# Fitting a nanobody to a PepSY domain

A lysine near the end of a helix puts a positive charge beside a patch of hydrophobic residues and the edge of a beta sheet. This is the site in question on our target, a PepSY domain-containing protein from Bacillaceae.

The target sequence, possibly one domain of the protein: MSKKEEDKIVQRSTQLAKAYFKEKLGYEIIVNKHEFTSRTNGTEIFIYGYEKGDKENKVSATIDYSGDEYKVQMVGIDKKVK

The starting nanobody: QVQLQESGGGLVQPGGSLRLSCAASGSTSNILAMGWYRQVPGKERELVATITRDGRTNFADSARGRFTISRGNAKNTVYLQMNNLKPEDTAVYYCWSPWNYRLVGETWGQGTQVTVSS

Predicted starting complex, target first:
């Protein structure tokens, strides 16, 4: 996969993760890391970040980029208190 | 998978208070947050407040300062305390819960009517 294709996937996936957290959870987040999966036939990207204003509240999203419409598959939120 | 049961709606005068409750049952360990949306007929649902499993709260600007959201002792019940109610708060209020089980999903309650009558 070309660098240009990867950059486009990263850009779209970052926008989708930010929208998910804001629209579904009310979190405004800063994205600071991504990781492509290399699993067999994998079309997933992991997006990592934190809540704006609280760098210790780490968040993540797993996004499937295989189709015309990217989909959030899973999300993670670090917990301080249970 | 997750079921939500709302209660507490009703008619209240401007300036009054009302408390909504929502109880979750089923696979509650997979819940990411619980919260409230509201809907005026002919408009889209809008976020009011959320509380995450770790207790972080978020509010829409229209609710900030007047509404509070909290969890019950068992953490599967959330409350929306609405103070200083205004006619523009009139809406159907829906309990809502995003969850994370293999894939993300969400569940909505059936809604409870809140009417603020001048």
């Amino acid at each position: 996969m070309s660098k240009k294709e990867e950059d486009k996937i990263v850009q779209r996936s970052t926008q989708l993760a930010k929208a998910y957290f804001k629209e579904k959870l009310g979190y405004e987040i800063i994205v600071n890391k991504h990781e492509f999966t290399s699993r067999t036939n994998g079309t997933e990207i992991f997006i990592y970040g934190y809540e704006k204003g609280d760098k210790e509240n780490k968040v993540s999203a797993t996004i499937d980029y295989s189709g015309d419409e990217y989909k959030v598959q899973m999300v993670g939120i670090d917990k301080k208190v249970k | 998978q997750v079921q939500l049961q709302e209660s507490g709606g009703g008619l209240v005068q401007p300036g009054g208070s009302l408390r909504l409750s929502c109880a979750a049952s089923g696979s509650t360990s997979n819940i990411l947050a619980m919260g409230w949306y509201r809907q005026v007929p002919g408009k889209e649902r809008e976020l009011v407040a959320t509380i995450t499993r770790d207790g972080r709260t978020n509010f829409a600007d229209s609710a900030r300062g007047r509404f509070t959201i909290s969890r019950g002792n068992a953490k599967n019940t959330v409350y929306l305390q609405m103070n200083n109610l205004k006619p523009e708060d009139t809406a159907v209020y829906y309990c809502w819960s995003p969850w994370n089980y293999r894939l993300v999903g969400e569940t909505w309650g059936q809604g409870t009517q809140v009417t603020v009558s001048s």

Numbering runs sequentially along each chain, without an antibody scheme. Nothing here is measured in a lab: both the structures and the verdict on each replacement come from computation.

At the start, the binder's CDR3 loop lies along the target strand around Gln73, while its framework and CDR2 meet the target's helix end and the following loop, from Glu23 to Tyr27. Each candidate makes replacements in the best binder so far, called the reference, and is compared with it.

1. Changing arginine 53 to serine in CDR2, with proline 98 to leucine and leucine 103 to proline in CDR3, is predicted to boost binding. Their own contacts hardly change, but the binder's Tyr37 gains a hydrogen bond to the target's Lys24 backbone, and its Leu47 and Thr50 settle against target Leu25. Some packing is lost elsewhere, suggesting a shift in fit that no single replacement can claim. All three enter the reference.

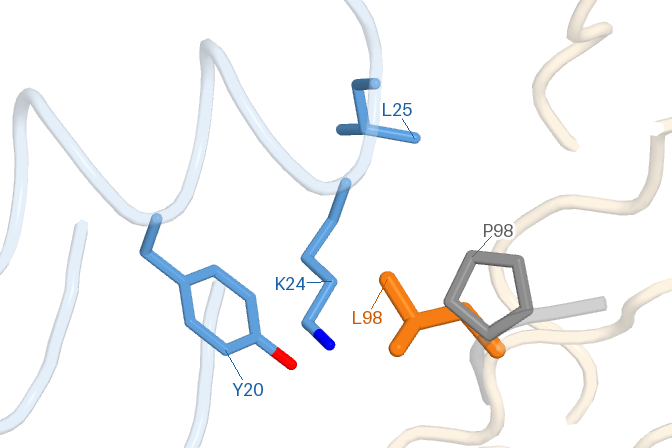
Proline 98 to leucine, with the old side chain in gray, the new one in orange and the target's Tyr20, Lys24 and Leu25 in blue. In every panel, a dashed line is a polar contact in that particular model; a bond that most other predictions lack is treated as absent in the text.

2. In CDR1, leucine 32 to tyrosine is predicted to be neutral. Leucine rests on the target's Val75 and Ile77; tyrosine also reaches Leu25 and hydrogen bonds to the Gly76 backbone. The binder's Val104 loses its packing against target Gln73, perhaps offsetting the gain. Leucine stays.

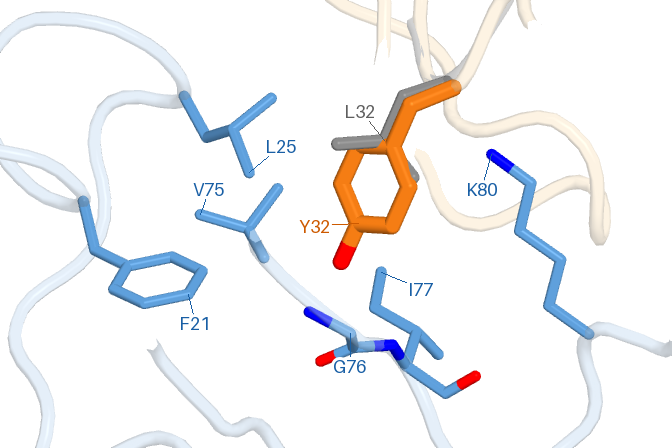
Leucine 32 to tyrosine, near the target's Leu25, Val75, Gly76 and Ile77.

3. With glutamate 106 to asparagine in CDR3, predicted affinity falls. Glutamate forms a salt bridge with the target's Lys24, which the shorter, uncharged asparagine only grazes. Losing that charge pair is the likely cost, and glutamate is kept.

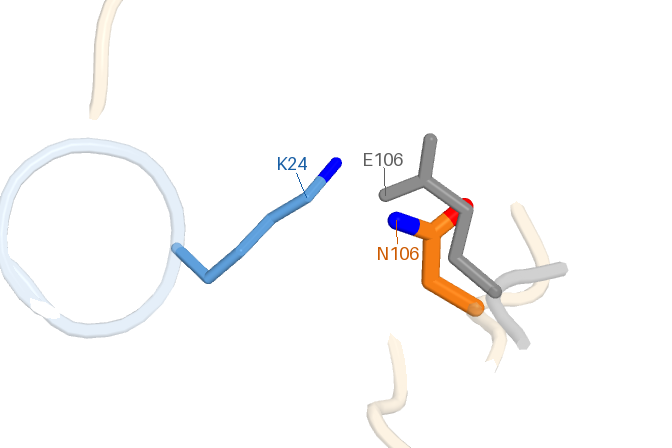
Glutamate 106 to asparagine, beside the target's Lys24.

4. Leucine 32 to aspartate leaves predicted binding about the same and is not adopted. Packing against the target's Val75 and Ile77 mostly disappears, as does the hydrogen bond from binder Asn100 to the Val75 backbone. Leucine's hydrophobic contact seems dispensable in this reference.

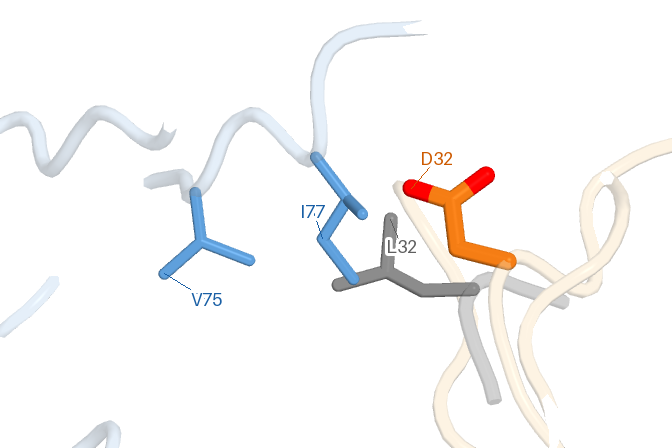
Leucine 32 to aspartate, with the target's Val75 and Ile77.

5. A candidate combining threonine 52 to tryptophan and arginine 56 to aspartate, both in CDR2, is predicted to bind far more weakly. In the reference, these positions touch the target's Ile77 and Asn57, respectively; the candidate cannot be placed reliably and is dropped. The bulky ring may crowd the interface, or the new acid may repel the target's Glu51.

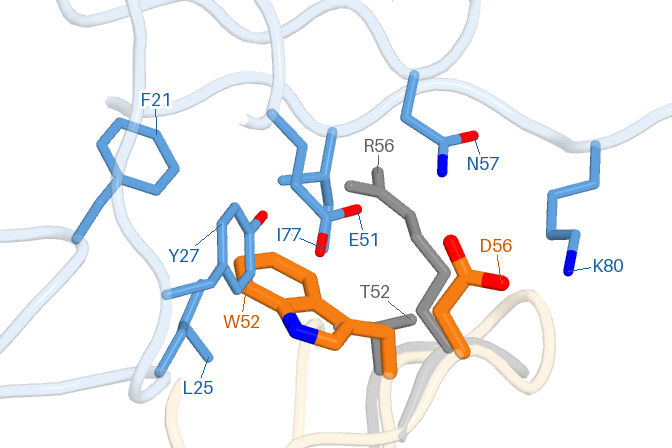
Threonine 52 to tryptophan and arginine 56 to aspartate, overlaid on the reference pose near the target's Glu51, Asn57 and Ile77.

6. Aspartate 54 to glycine in CDR2 is predicted to be beneficial. The aspartate only brushes target residues Ile77 to Lys79, whereas glycine's backbone hydrogen bonds to the target's Asp78. Added flexibility, or removing a negative charge near another, may let the loop approach. This becomes the reference.

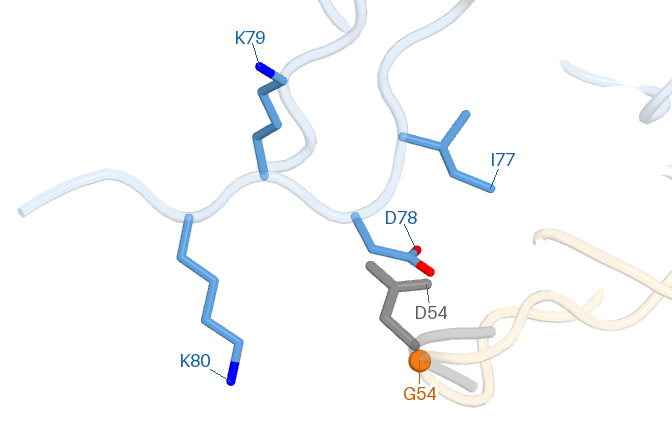
Aspartate 54 to glycine, alongside the target's Ile77, Asp78 and Lys79.

7. Threonine 50 to proline in CDR2 makes little difference to predicted affinity. Proline still leans on the target's Leu25 but lacks the hydroxyl to hydrogen bond with its backbone. The binder's Asn58 picks up a bond there, possibly compensating, although its Tyr37 and Trp96 lose some contact with the helix. The reference keeps threonine.

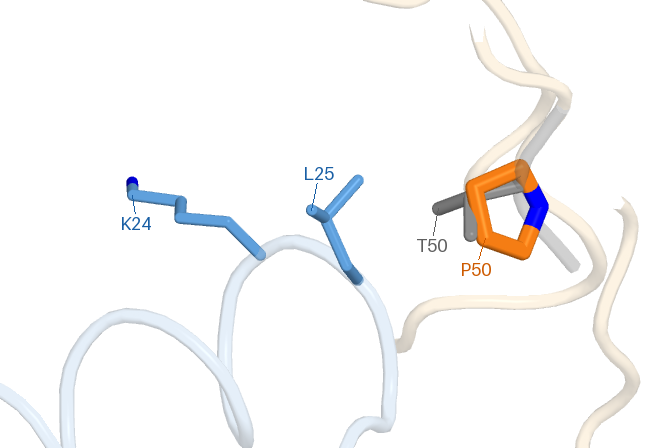
Threonine 50 to proline, next to the target's Lys24 and Leu25.

8. At the base of CDR3, tryptophan 96 to lysine is predicted to diminish binding sharply. The broad ring lies against the target's Lys24 and Leu25, and with lysine no dependable complex emerges. The replacement probably gives up that packing while bringing like charges together. Tryptophan remains.

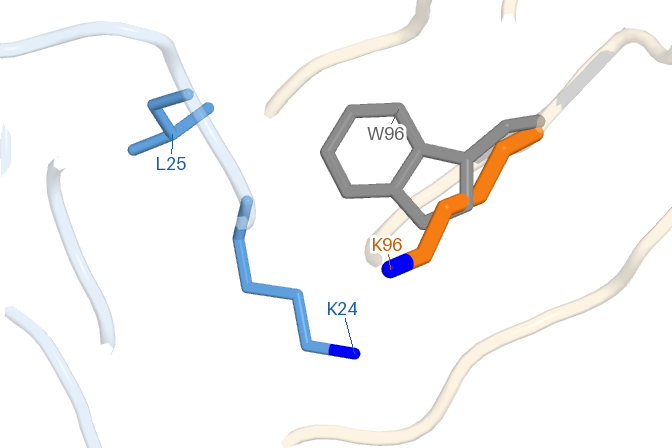
Tryptophan 96 to lysine, overlaid on the reference pose by the target's Lys24 and Leu25.

9. Pairing threonine 52 to histidine with arginine 56 to glutamine is predicted to be strongly deleterious. Threonine touches the target's Ile77 and hydrogen bonds to its Asp78, while arginine forms a salt bridge with the target's Asp54. The candidate's placement is uncertain, and it is set aside. Position 52 may have little room for a ring, but it is never changed alone.

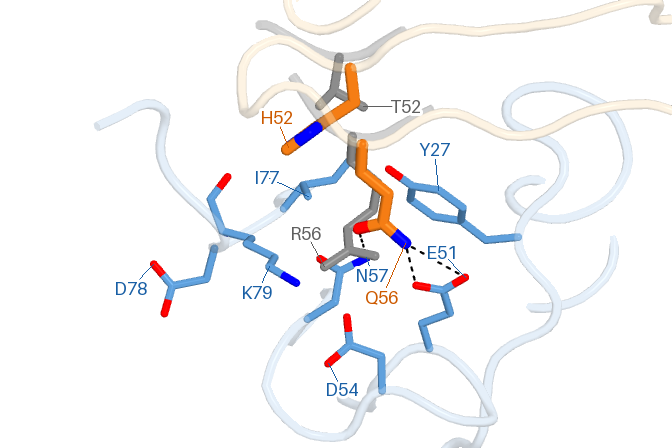
Threonine 52 to histidine and arginine 56 to glutamine, near the target's Asp54, Asn57, Ile77 and Asp78.

10. With leucine 98 to phenylalanine, asparagine 100 to valine and arginine 102 to lysine, all in CDR3, predicted affinity falls steeply. Of the original residues, only arginine is closely engaged, pairing with the target's Glu44 and resting on its Gln73 and Met74. Without a trustworthy structure for the candidate, the contacts cannot explain the loss. The reference stands.

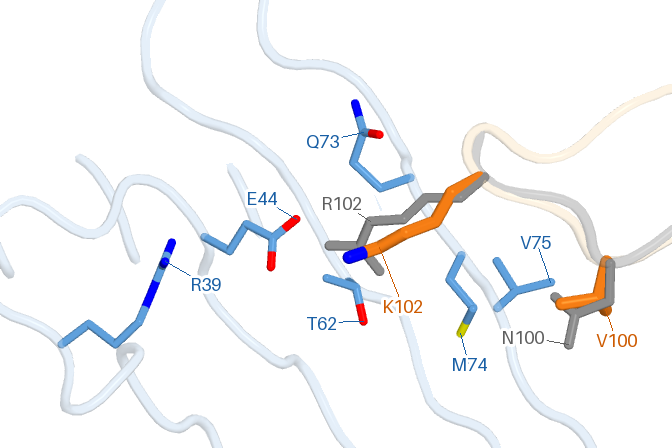
Asparagine 100 to valine and arginine 102 to lysine, with the target's Glu44, Gln73, Met74 and Val75.

11. Arginine 56 to valine is predicted to make the nanobody bind more tightly. It trades the salt bridge to the target's Asp54 for packing against its Lys79. Binder Gly54 now makes a backbone-to-backbone hydrogen bond with target Val81, and binder Asn58 bonds to the backbone of target Leu25 and Gly26. A compact side chain apparently lets CDR2 sit more snugly, and valine is carried forward.

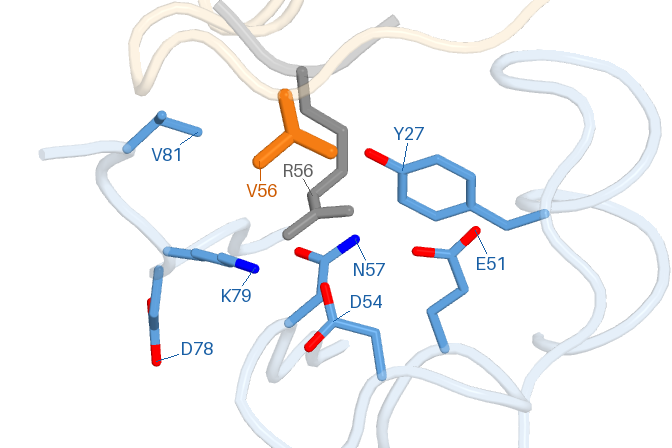
Arginine 56 to valine, among the target's Asp54, Asn57, Lys79 and Val81.

12. Asparagine 58 to aspartate in CDR2 is predicted to diminish binding greatly. Asparagine hydrogen bonds to the target backbone at Leu25 and Gly26, while the candidate finds no convincing position. Aspartate has nearly the same shape but cannot donate hydrogen bonds to backbone carbonyls, a plausible reason for the drop. Asparagine is retained.

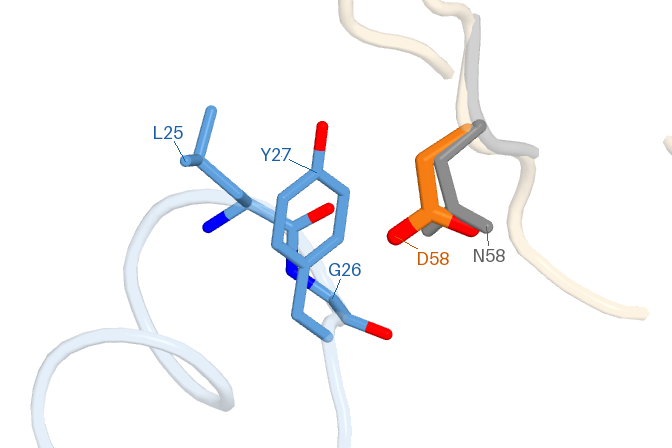
Asparagine 58 to aspartate, overlaid on the reference pose beside the target's Leu25, Gly26 and Tyr27.

13. With tyrosine 101 to serine and proline 103 to threonine in CDR3, predicted affinity rises. Position 101 remains peripheral, and 103 still rests on the target's Gln73. Binder Asn100 gains packing against target Met74, while binder Arg102 loses that contact and its salt bridge to target Glu44. The contacts offer no clear explanation, but both replacements join the reference.

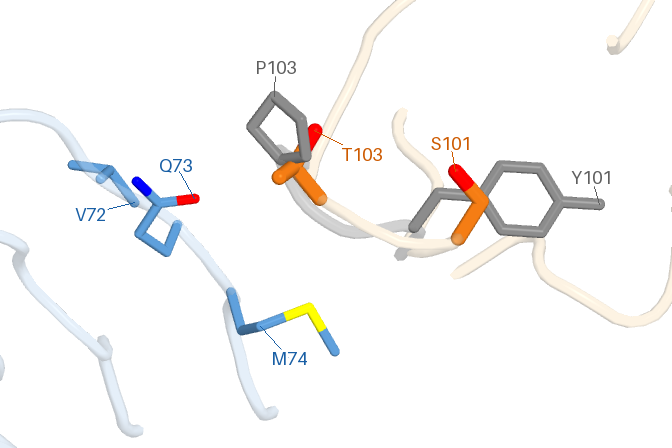
Tyrosine 101 to serine and proline 103 to threonine, along the target's Val72, Gln73 and Met74.

14. Together, glycine 54 to aspartate, valine 56 to arginine and valine 104 to aspartate are predicted to be highly deleterious. No reliable complex results, and none is kept. The first two undo earlier gains in CDR2. The third puts a charge where CDR3's valine nestles among the target's Tyr20, Val72, Gln73 and Val75. Any of them could contribute.

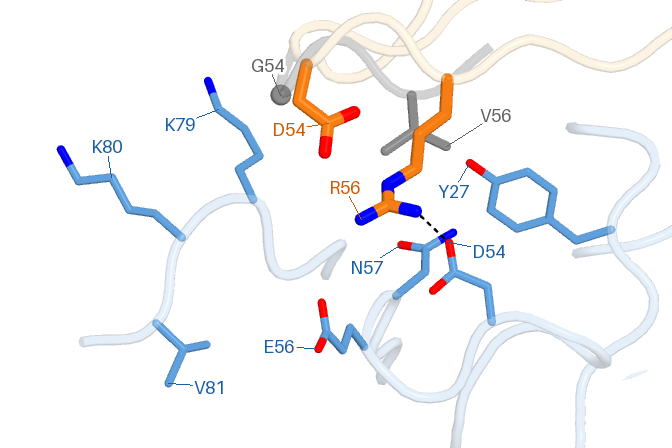
Glycine 54 to aspartate and valine 56 to arginine, near the target's Asp54, Lys79 and Val81.

15. The candidate carrying leucine 32 to methionine is predicted to bind much more weakly. Contact shifts from the target's Val75 to its Gly76 and Ile77. That hardly explains so large a loss, since tyrosine and aspartate are tolerated here, albeit in an earlier reference. Leucine stays.

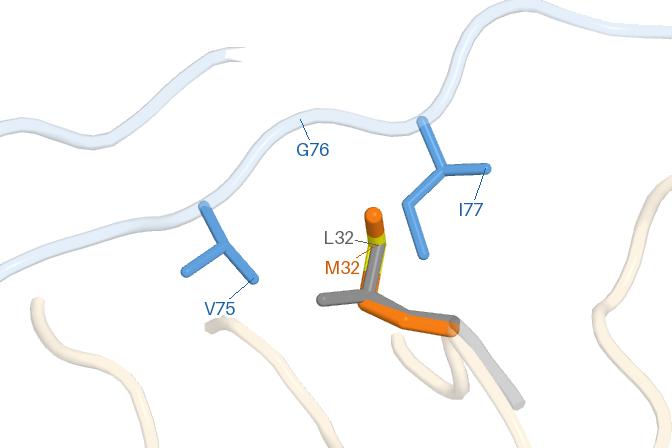
Leucine 32 to methionine, beside the target's Val75, Gly76 and Ile77.

16. Valine 56 to lysine is predicted to diminish binding. Lysine keeps the contact with the target's Lys79 and adds salt bridges to its Glu51 and Asp54, but binder Val104 loses its packing against target Val75. As with arginine, the charge pairs may not repay the cost of accommodating a long, flexible side chain. Valine is kept.

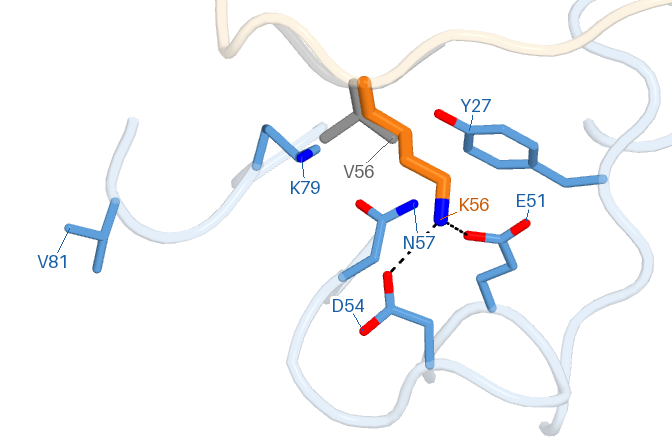
Valine 56 to lysine, with the target's Glu51, Asp54 and Lys79.

17. Arginine 102 to valine is predicted to be neutral. Both side chains only skim the target's Met74, and with arginine's salt bridge already gone, there is presumably little to lose. The reference is unchanged.

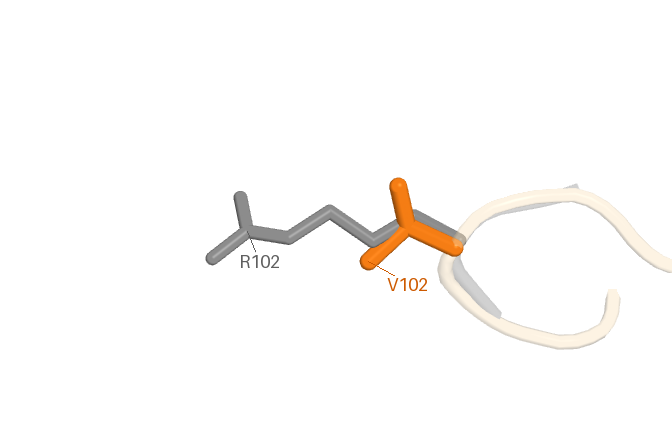
Arginine 102 to valine, with no target residue near enough to draw.

18. With threonine 50 to glutamine and valine 104 to leucine, predicted affinity falls sharply. Threonine hydrogen bonds to the target's Leu25 backbone, and valine fits between its Tyr20 and the strand around Gln73. Longer side chains could overfill either spot, but the candidate's arrangement is too uncertain to tell. It is discarded.

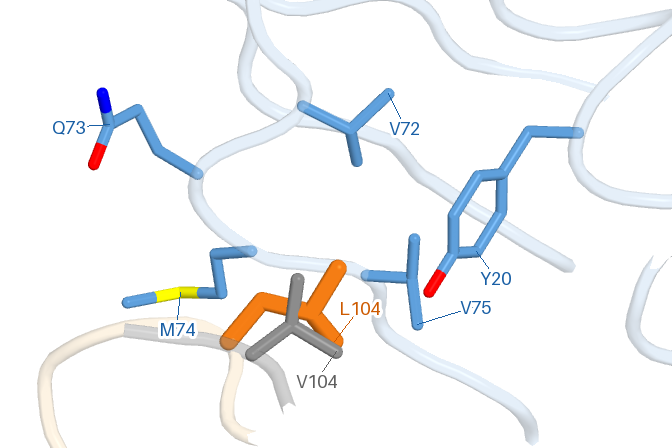
Valine 104 to leucine, among the target's Tyr20, Val72, Gln73 and Val75.

19. Combining leucine 32 to arginine with glutamate 106 to arginine is predicted to be severely deleterious. The original residues meet the target's Val75 and Lys24, respectively, and the candidate has no well-defined pose. Repulsion from Lys24 would fit the result of candidate 3, though position 32 may share the blame. Neither replacement is adopted.

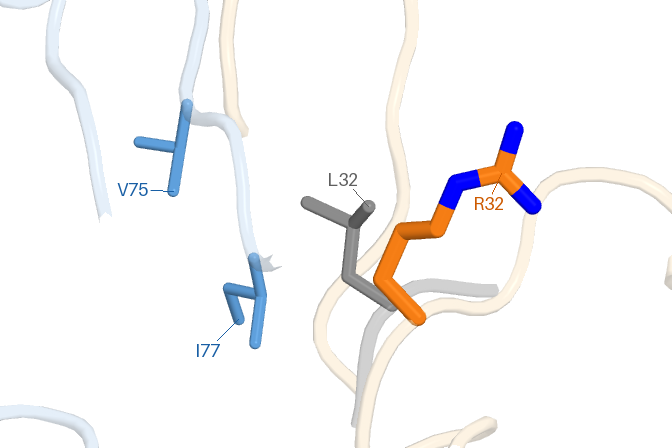
Leucine 32 to arginine, overlaid on the reference pose near the target's Val75 and Ile77.

The best design overall is candidate 13, predicted to bind far more tightly than the starting nanobody. Its new residues are Ser53, Gly54, Val56, Leu98, Ser101 and Thr103.

Its sequence: QVQLQESGGGLVQPGGSLRLSCAASGSTSNILAMGWYRQVPGKERELVATITSGGVTNFADSARGRFTISRGNAKNTVYLQMNNLKPEDTAVYYCWSLWNSRTVGETWGQGTQVTVSS

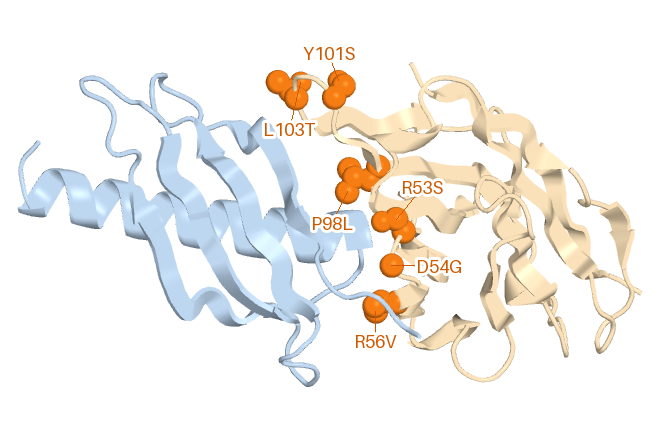
The whole final complex, with the target in pale blue, the binder in pale orange and side chains that differ from the start as orange spheres.

At the target's helix end, the predictions favor hydrogen bond donors backed by hydrophobic packing. The binder's Tyr37, Thr50 and Asn58 engage the target backbone from Glu23 to Gly26, although proline is tolerated at 50. Its Leu47 and Trp96 cover target Leu25, and an acid at binder position 106 pairs with target Lys24.

Along the target's strand and the loop beyond, they favor compact residues and backbone pairing. In the binder, that means valine at 104 against target Tyr20 and Gln73, threonine at 52 against Ile77, glycine at 54 to reach Val81, and valine at 56 against Lys79.

The predictions argue against lysine at binder position 96, aspartate at 58, losing the acid at 106, and long positive side chains at 56, even when they form salt bridges. Methionine at 32 is also disfavored, for unclear reasons. Extra bulk at 50, 52 or 104 and charge at 104 deserve caution, though that evidence comes only from combined replacements.